# Recognition of an Fe2OG dioxygenase by a nanobody

The target was an Fe2OG dioxygenase domain-containing protein from Dothideales.

Target sequence: MVECILAKIQPNHPPPTILSIDPPIHEFSNGLILMHEFITKEEEEEMIREYHIATASRDGRVLKRGAVHYGPHFDYTTFAVSKSASTPPPEYLTRLLSRLPARDDRDIPDQYTLQHYPPGTGIPPHVDTHSAFEETIYSLSFGASTRMDFKLCGEKESRRLRLPKRSLGGGSETPPPPPSPPVETIEEKAEEWELELPARSLLLMRGPSRYGYTHGIKGRKHDQAGPRLVARQDRYSLTMRKIKPAERIGCDCEFSHVCS

Starting nanobody, numbered sequentially along the chain: QVQLQESGGGLVQAGGSLRLSCKASGIILSIYTVTWYRQAPGKERELVALILAGNRIITVDSVKGRFTISRDNVQNTVYLEMNNLKPEDTAVYYCNARRYDDDDDYWGQGTQVTVSS

This is the structural model for those sequences.
Amino acid sequence: MVECILAKIQPNHPPPTILSIDPPIHEFSNGLILMHEFITKEEEEEMIREYHIATASRDGRVLKRGAVHYGPHFDYTTFAVSKSASTPPPEYLTRLLSRLPARDDRDIPDQYTLQHYPPGTGIPPHVDTHSAFEETIYSLSFGASTRMDFKLCGEKESRRLRLPKRSLGGGSETPPPPPSPPVETIEEKAEEWELELPARSLLLMRGPSRYGYTHGIKGRKHDQAGPRLVARQDRYSLTMRKIKPAERIGCDCEFSHVCS
Amino acid sequence: QVQLQESGGGLVQAGGSLRLSCKASGIILSIYTVTWYRQAPGKERELVALILAGNRIITVDSVKGRFTISRDNVQNTVYLEMNNLKPEDTAVYYCNARRYDDDDDYWGQGTQVTVSS
């Protein structure tokens, strides 16, 4: 099943670099790395159970859209880490840290977000802020597989995202650009990827995939698998990120039109 | 008008069994997450068990193996079968229904369960 999924993605892109066969680990040309079977089925069940216990136990009024957050919080209003009210992550999350393919301390996340995706739900295309988080974003899928869309974000696409202007990128004395002439003919063919994320897999977003692509999940109840429709099941995600220290907040990557 | 009505509570000896029912009107429970909570006097309300619209079941450790949640979509009802009851299970039991995409939820009025030693 995993082999069929990967083959379905590959026809329009270079084949992935195979970093491991058992369990499979593949690196894609846009900087995505997919590690299969990152957690066991027993760990998966524990995580699903703990997620629902945590969300159902909060004051009896369940969740704001199914998200559970642990670790330090970045406050986009003050552009600083909120010092108070951090909920420490439980052990079943922190024990995952030693398994991450961290290259250095910047790859060791301190923030955790759990989210639930019932059939028919998704998340709109977006880019995690370049300024607040270190390069590597980890996304663990569990409960069920999903299909995640990645789209290379050109200047036209960045305008659609309504990204906040970079205030930390340093002062520029450049006058505002003149109104652009109508840009009707410049259609950069948007590079799109659709990657199936199996249950129990860890996705790493690095390099271009971290900085230059949007990622999102369409809100569907079914996915096409060749001639068949396959019903979606309840999927969960754990997103792990490292907040930059205050002196390094900001971004100087090559995708400045997407930087926020 | 949406109503959730719990029934099936009562007084029972330790080791006994009860089946609670949560019957809905005004909504179709099959598309809701239905949760049983309980609240003992002087304590905070706590989760007991839940069933997702997709029929995945979560049960807390203190009642695992003793309580079973189930759904009957034809009767628009969710059940909590409680076996091997203990005095510490004494509480008012509440039914809650919530859709994932909605911040509001519906509550029943509760049903008393009393387990005597």
């Amino acid at each position: 099943m995993v082999e069929c999924i990967l083959a379905k993605i590959q026809p329009n892109h270079p084949p992935p670099t195979i970093l491991s066969i058992d369990p499979p680990i593949h690196e894609f040309s846009n900087g995505l790395i997919l590690m299969h079977e990152f957690i066991t089925k027993e760990e998966e069940e524990e995580m699903i159970r703990e997620y629902h216990i945590a969300t159902a136990s909060r004051d009896g009024r369940v969740l704001k859209r199914g998200a559970v957050h642990y670790g330090p919080h970045f406050d986009y209003t003050t552009f600083a880490v909120s010092k108070s009210a951090s909920t420490p992550p439980p052990e079943y999350l922190t024990r995952l840290l030693s398994r991450l393919p961290a290259r250095d301390d910047r790859d060791i996340p301190d923030q955790y977000t759990l989210q639930h995706y019932p059939p028919g739900t998704g998340i709109p295309p977006h880019v995690d802020t370049h300024s607040a988080f270190e390069e590597t974003i980890y996304s663990l899928s569990f409960g069920a597989s999903t299909r995640m869309d990645f789209k290379l974000c050109g200047e036209k696409e960045s305008r659609r995202l309504r990204l906040p202007k970079r205030s930390l990128g340093g002062g520029s004395e450049t006058p505002p650009p003149p109104p652009s002439p109508p840009v009707e003919t410049i259609e950069e063919k948007a590079e799109e990827w659709e990657l199936e994320l199996p249950a129990r897999s860890l996705l790493l977003m690095r390099g271009p995939s971290r900085y230059g692509y949007t990622h999102g999940i369409k809100g569907r109840k079914h996915d096409q698998a060749g001639p068949r429709l396959v019903a979606r099941q309840d999927r969960y995600s754990l997103t792990m990120r490292k907040i930059k220290p205050a002196e390094r907040i900001g971004c100087d990557c090559e995708f400045s039109h997407v930087c926020s | 008008q949406v109503q959730l009505q719990e029934s099936g509570g009562g007084l029972v000896q330790a080791g006994g069994s009860l089946r609670l029912s949560c019957k809905a009107s005004g909504i179709i429970l099959s598309i809701y997450t239905v949760t049983w909570y309980r609240q003992a006097p002087g304590k905070e309300r706590e989760l007991v068990a839940l069933i997702l619209a997709g029929n995945r079941i979560i049960t807390v450790d203190s009642v695992k193996g003793r309580f079973t949640i189930s759904r009957d979509n034809v009767q628009n009802t969710v059940y909590l079968e409680m076996n091997n009851l203990k005095p510490e299970d004494t509480a008012v039991y509440y039914c809650n229904a919530r859709r994932y995409d909605d911040d509001d939820d519906y509550w029943g009025q509760g049903t008393q369960v009393t387990v005597s030693s």

All structures and binding effects described here were computed, and none has been tested by experiment.

## 1. R98Q

The CDR3 edit R98Q was expected to enhance affinity, and this mutant became the current lead. Neither side chain touched the target steadily, so any benefit was probably indirect. Elsewhere, binder R56 gained a hydrogen bond to the backbone of target G143 and binder V60 settled against target I53, while binder Y37 lost its hydrogen bond to the backbone of target A56.

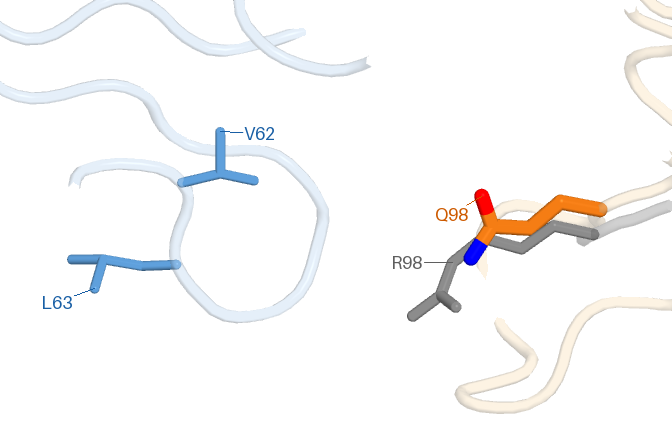
R98Q near target V62 and L63, with the old side chain in gray, the new one in orange and target residues in blue. Here and below, any dashes link polar atoms that lie close in one sampled model; a bond that most other predictions lack is treated as absent in the text.

## 2. I28L and Y100W

Together, I28L in CDR1 and Y100W in CDR3 were predicted to be deleterious, and the lead was kept. Binder position 28 made no lasting contact with either side chain. At position 100, tryptophan rested on target P118 and T121 just as tyrosine had, so the contacts did not account for the decline.

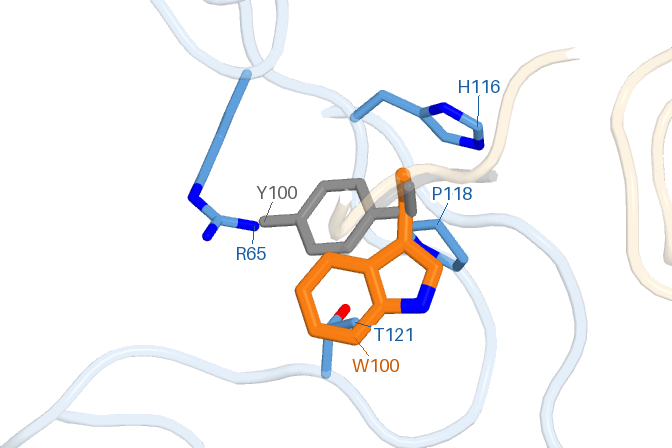
Y100W beside target R65, H116, P118 and T121.

## 3. Y100W

On its own, Y100W was expected to reduce affinity and was not adopted. The indole retained the contacts with target P118 and T121 and also reached R65. Touching more of the target was therefore no guarantee of improvement, and the larger ring may have fitted these loops less comfortably.

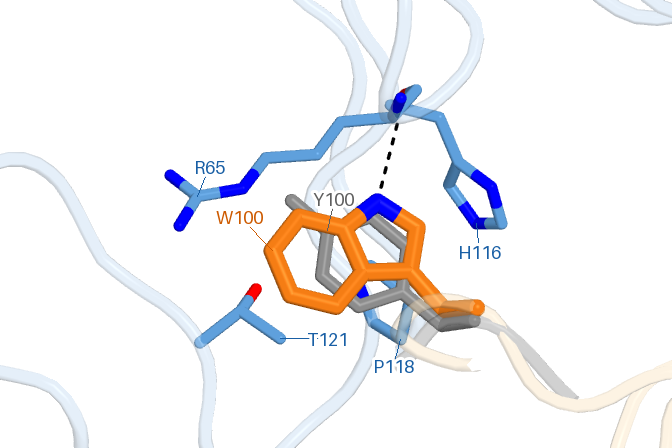
Y100W with target R65, H116, P118 and T121.

## 4. R56F

R56F, in CDR2, was predicted to be very harmful and was discarded. In the current lead, the arginine lay against target I48 and hydrogen-bonded to the backbone of G143, whereas the mutant could not be placed reliably on the target. Phenylalanine offers a nonpolar surface but no hydrogen-bond donor or charge, which suggested that arginine's polar tip mattered.

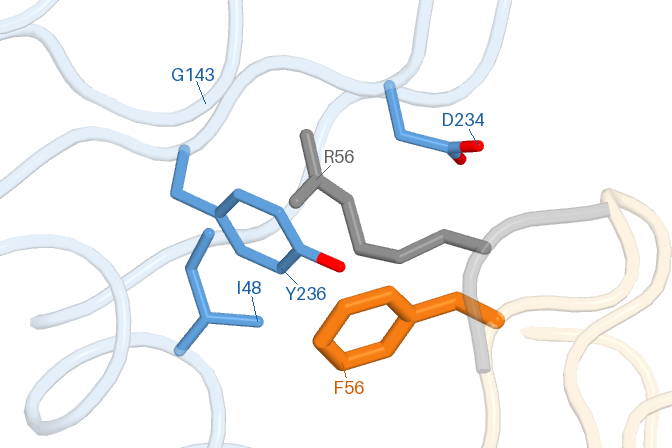
R56F among target I48, G143, D234 and Y236.

## 5. G54Y and Y100S

Combining G54Y in CDR2 with Y100S was expected to reduce affinity sharply, leaving the lead unchanged. The modeled binding arrangement became uncertain. Binder G54 had only grazed target Q233 and D234, where a tyrosine might have lacked room, and serine removed the ring that covered target P118 and T121. Either edit could have been responsible.

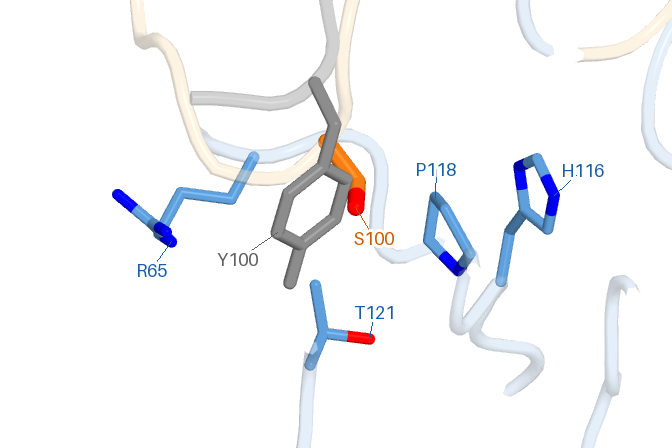
Y100S near target R65, H116, P118 and T121.

## 6. L52Y and Y100D

The mutant carrying L52Y in CDR2 and Y100D was set aside, as the pair was predicted to be strongly deleterious. No dependable complex emerged. Binder L52 had nestled against target H52, H116 and D234, a space that tyrosine may have overfilled. Aspartate, meanwhile, was a small, charged substitute for the ring on target P118 and T121. The two effects could not be separated.

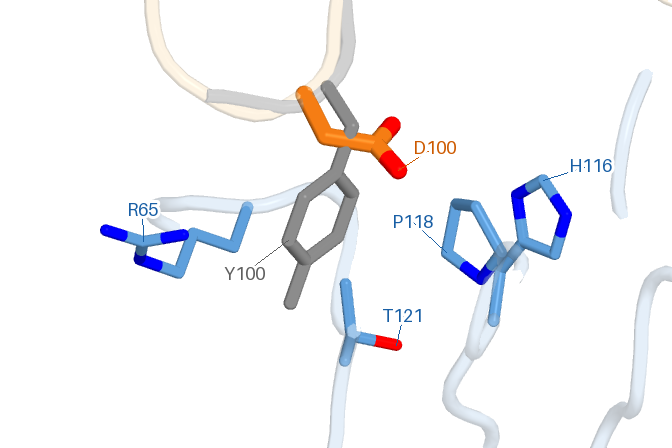
Y100D overlaid on the earlier design's pose, with target R65, H116, P118 and T121.

## 7. D102T

D102T, in CDR3, was predicted to be neutral and was not carried forward. Neither aspartate nor threonine engaged the target consistently, so this negative charge appeared to contribute little to recognition.

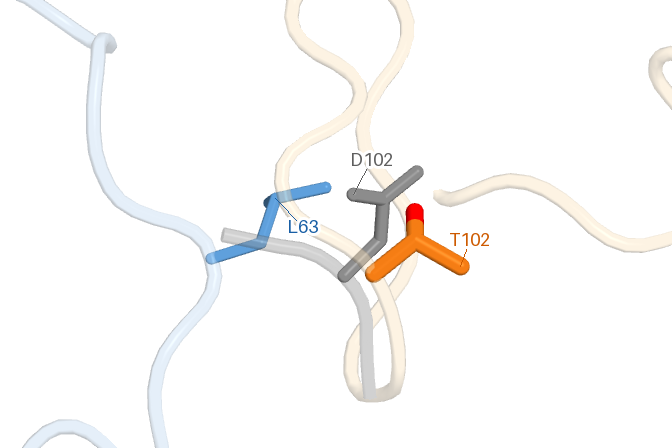
D102T in relation to target L63.

## 8. Y100H

Y100H was predicted to be harmless, though it offered no clear gain and tyrosine was retained. Histidine stayed on target P118 but lost T121, while binder I58 picked up a contact with target I48. Aromatic rings often stack well on proline, and a compact one seemed sufficient here.

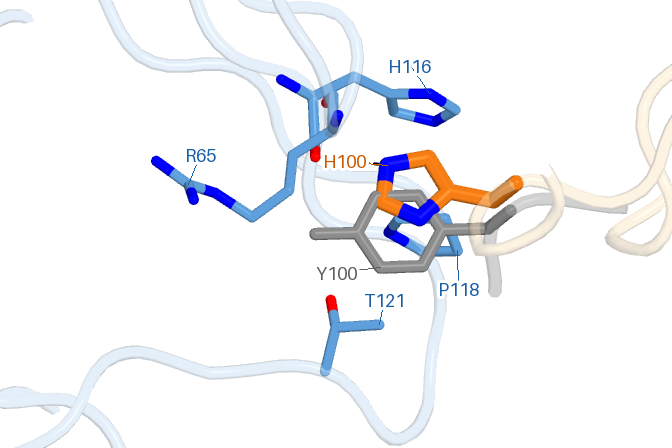
Y100H next to target R65, H116, P118 and T121.

## 9. G54I and R56V

A large drop in affinity was expected from G54I with R56V, and both CDR2 edits were dropped. The mutant had no well-defined position on the target. Valine could not reproduce arginine's reach or its hydrogen bond to target G143, and isoleucine added branched bulk where glycine had skimmed target Q233 and D234. Losing the arginine might have been enough, given the result for R56F.

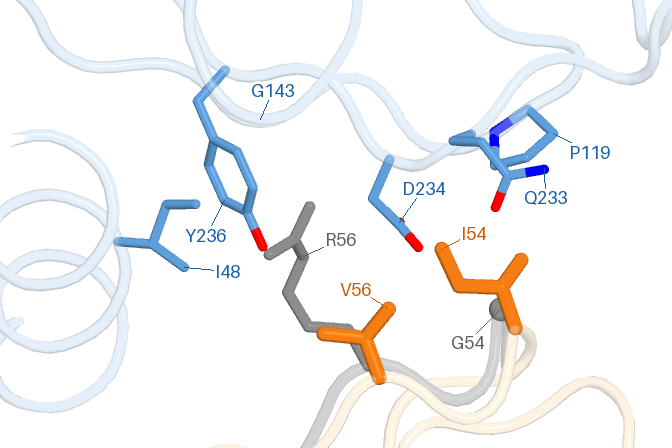
R56V and G54I overlaid on the earlier design's pose, with target I48, P119, G143, Q233, D234 and Y236.

## 10. L52I and D101N

L52I together with the CDR3 edit D101N was predicted to be beneficial, and the mutant became the current lead. Isoleucine kept the contact with target D234 but gave up H52 and H116. Asparagine rested against target R65, which aspartate had only brushed.

The surrounding contacts also changed. Binder Y37 regained its hydrogen bond to target A56, the backbone of binder T59 bonded to target R49, and binder I58 reached target I53. Binder R56 lost its bond to target G143, and binder V60 left target I53. This mutant alone could not show which edit helped.

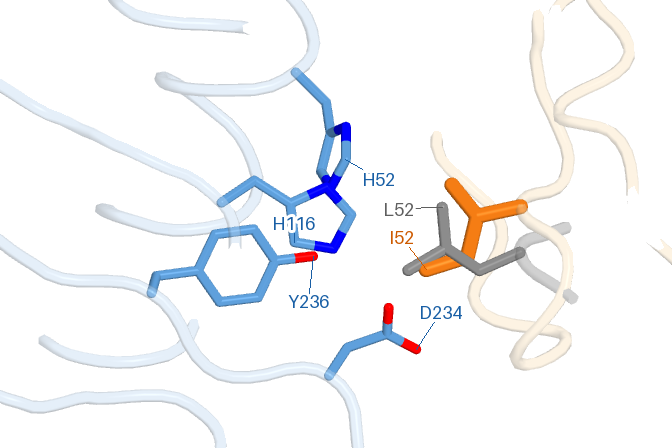
L52I among target H52, H116, D234 and Y236.

## 11. I52L

Reverting one edit, I52L, was expected to reduce affinity greatly, so isoleucine stayed. Leucine again touched target H52 and H116 alongside D234, but the nanobody shifted. Binder R56 recovered its bond to target G143 and lost the salt bridge to target E45 that it made in the current lead. The bond from binder Y37 to target A56 and the contact of binder I58 with target I53 also disappeared.

This comparison isolated position 52. Isoleucine, branched closer to the backbone, apparently let the nanobody sit better against the target's helical surface, despite touching fewer residues itself.

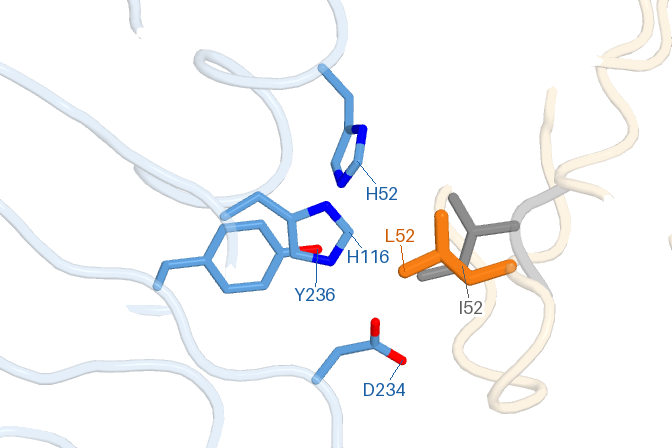
I52L beside target H52, H116, D234 and Y236.

## 12. R56P and I58L

The CDR2 pair R56P and I58L was predicted to be severely harmful and was not kept. The complex could no longer be modeled with confidence. Proline removed the charge that paired with target E45 and would also restrict the backbone. Leucine reshaped a side chain that had lain across target R49, H52 and I53, although its share of the damage was unknown.

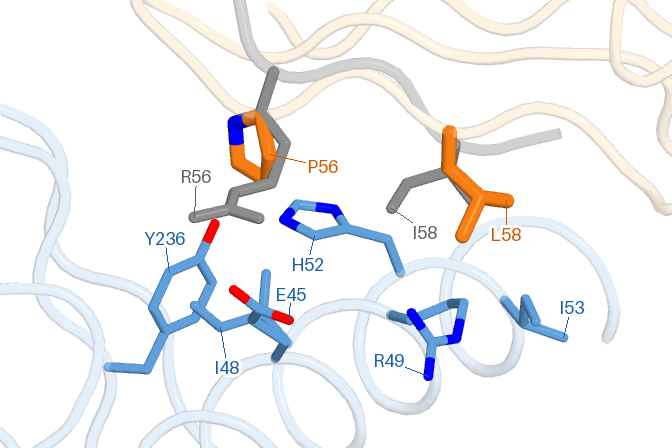
R56P and I58L facing target E45, I48, R49, H52, I53 and Y236.

## 13. I52Y and Y100R

With I52Y and Y100R, affinity was expected to fall steeply, and the current lead stood. No convincing binding mode remained. Binder Y100 had hydrogen-bonded to the backbone of target H116 and lain against H116, P118 and T121. Arginine removed that ring and may have brought a positive charge near target R65, while tyrosine at position 52 may have been too large beside target D234.

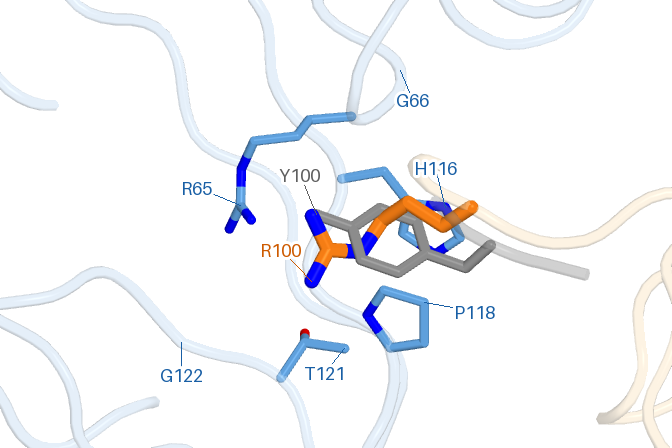
Y100R overlaid on the earlier design's pose, with target R65, G66, H116, P118, T121 and G122.

## 14. I52N

I52N was predicted to be highly deleterious and was rejected. Although asparagine could in principle hydrogen-bond to target D234, which isoleucine had touched, the mutant found no trustworthy placement. Taken with the leucine result, this suggested that the position needed both nonpolar character and a particular shape.

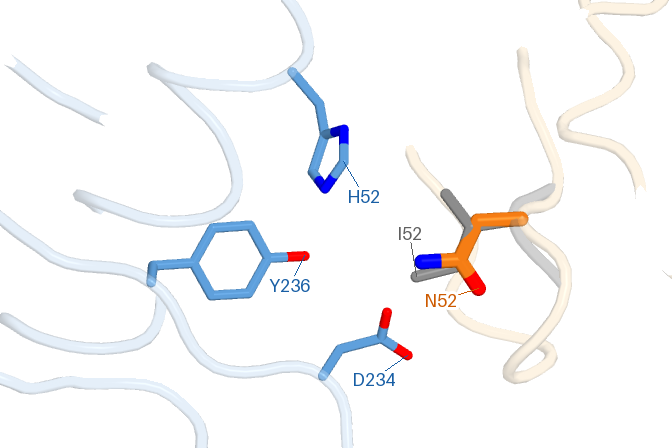
I52N overlaid on the earlier design's pose, near target H52, D234 and Y236.

## 15. G54Y and N101D

G54Y paired with N101D was expected to reduce affinity markedly, so the lead did not change. The nanobody's orientation on the target became uncertain. Aspartate replaced the asparagine lying against target R65, but earlier leads had accommodated it. Suspicion therefore fell more on the tyrosine, introduced where glycine passed close to target D234.

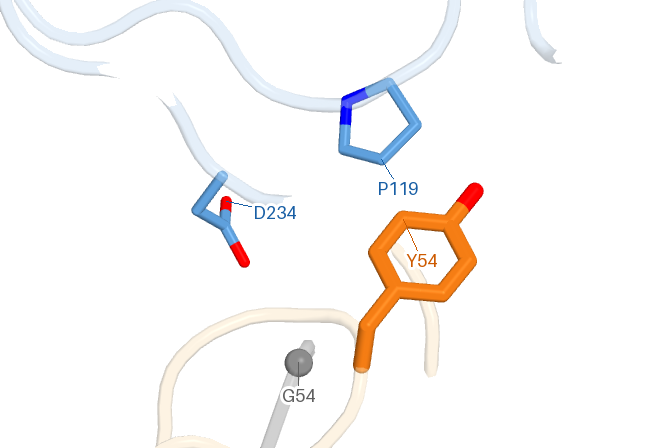
G54Y near target P119 and D234.

## 16. G54M and R56A

The combination of G54M and R56A was predicted to be very harmful, and neither edit was retained. Once more, the model gave no reliable complex. Alanine was too short to reach target I48 as arginine had and could not form the salt bridge with E45. Methionine added bulk near target D234, with an individual effect that remained unresolved.

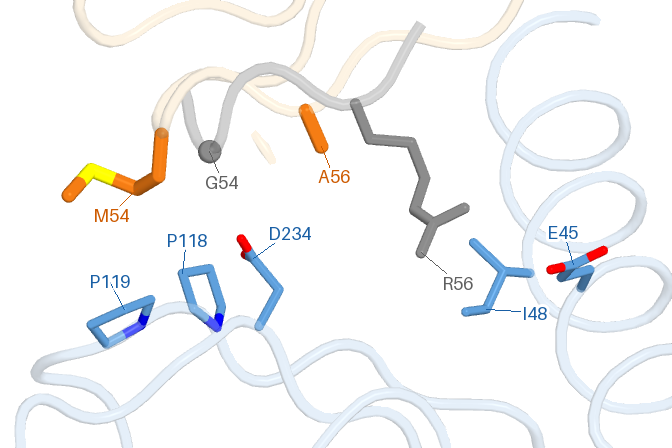
G54M and R56A with target E45, I48, P118, P119 and D234.

## 17. I31D and N101D

I31D in CDR1, combined with N101D, was predicted to be helpful, and this mutant became the current lead. Neither isoleucine nor aspartate at binder position 31 held a steady contact, and position 101 lost its contact with target R65. The contacts thus left the gain unexplained, and neither edit could be credited alone. The result did show that N101 was dispensable in this setting.

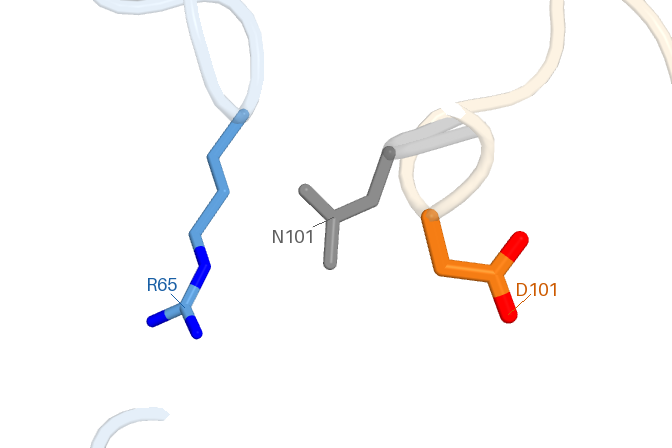
N101D in relation to target R65.

## What the predictions favored

The best design carried I31D, L52I and R98Q, with position 101 restored to its original aspartate. It had a confidently modeled interface and was expected to bind far better than the starting nanobody.

Final sequence: QVQLQESGGGLVQAGGSLRLSCKASGIILSDYTVTWYRQAPGKERELVALIIAGNRIITVDSVKGRFTISRDNVQNTVYLEMNNLKPEDTAVYYCNAQRYDDDDDYWGQGTQVTVSS

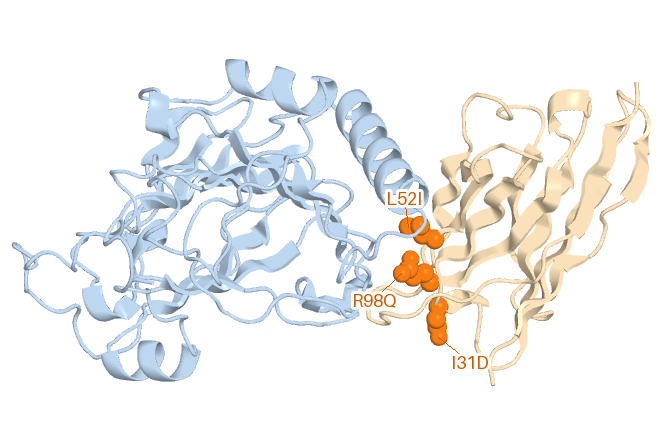
The final complex, with the target in pale blue, the binder in pale orange and side chains that differ from the start as orange spheres.

CDR2 and the nearby framework carried much of the interface, against the target's helical surface. Binder R56 paired with target E45 and lay on I48, while binder I58 covered target R49 and H52. Target R49 also bonded to the backbone of binder T59 and formed a salt bridge with binder D61, although the like charge of binder K64 remained close. Binder Y37, L47 and L50 met target A56, I53 and H52. Of the residues in this group, only R56 was tested alone.

The predictions favored a long, positively charged arginine at binder position 56 and the nonpolar, beta-branched isoleucine at position 52, against target D234. At position 100 they favored a modest aromatic ring on target P118, with tyrosine and histidine about equal. Away from direct contact, they favored glutamine at position 98 and accommodated aspartates at 31 and 101.

They argued against replacing binder R56, placing leucine or asparagine at position 52, and enlarging Y100 to tryptophan. Larger residues at position 54, tyrosine at 52 and nonaromatic residues at 100 also fared badly, though always alongside another edit. Overall, the predictions favored side chains that let the whole nanobody sit well over those that merely touched more of the target.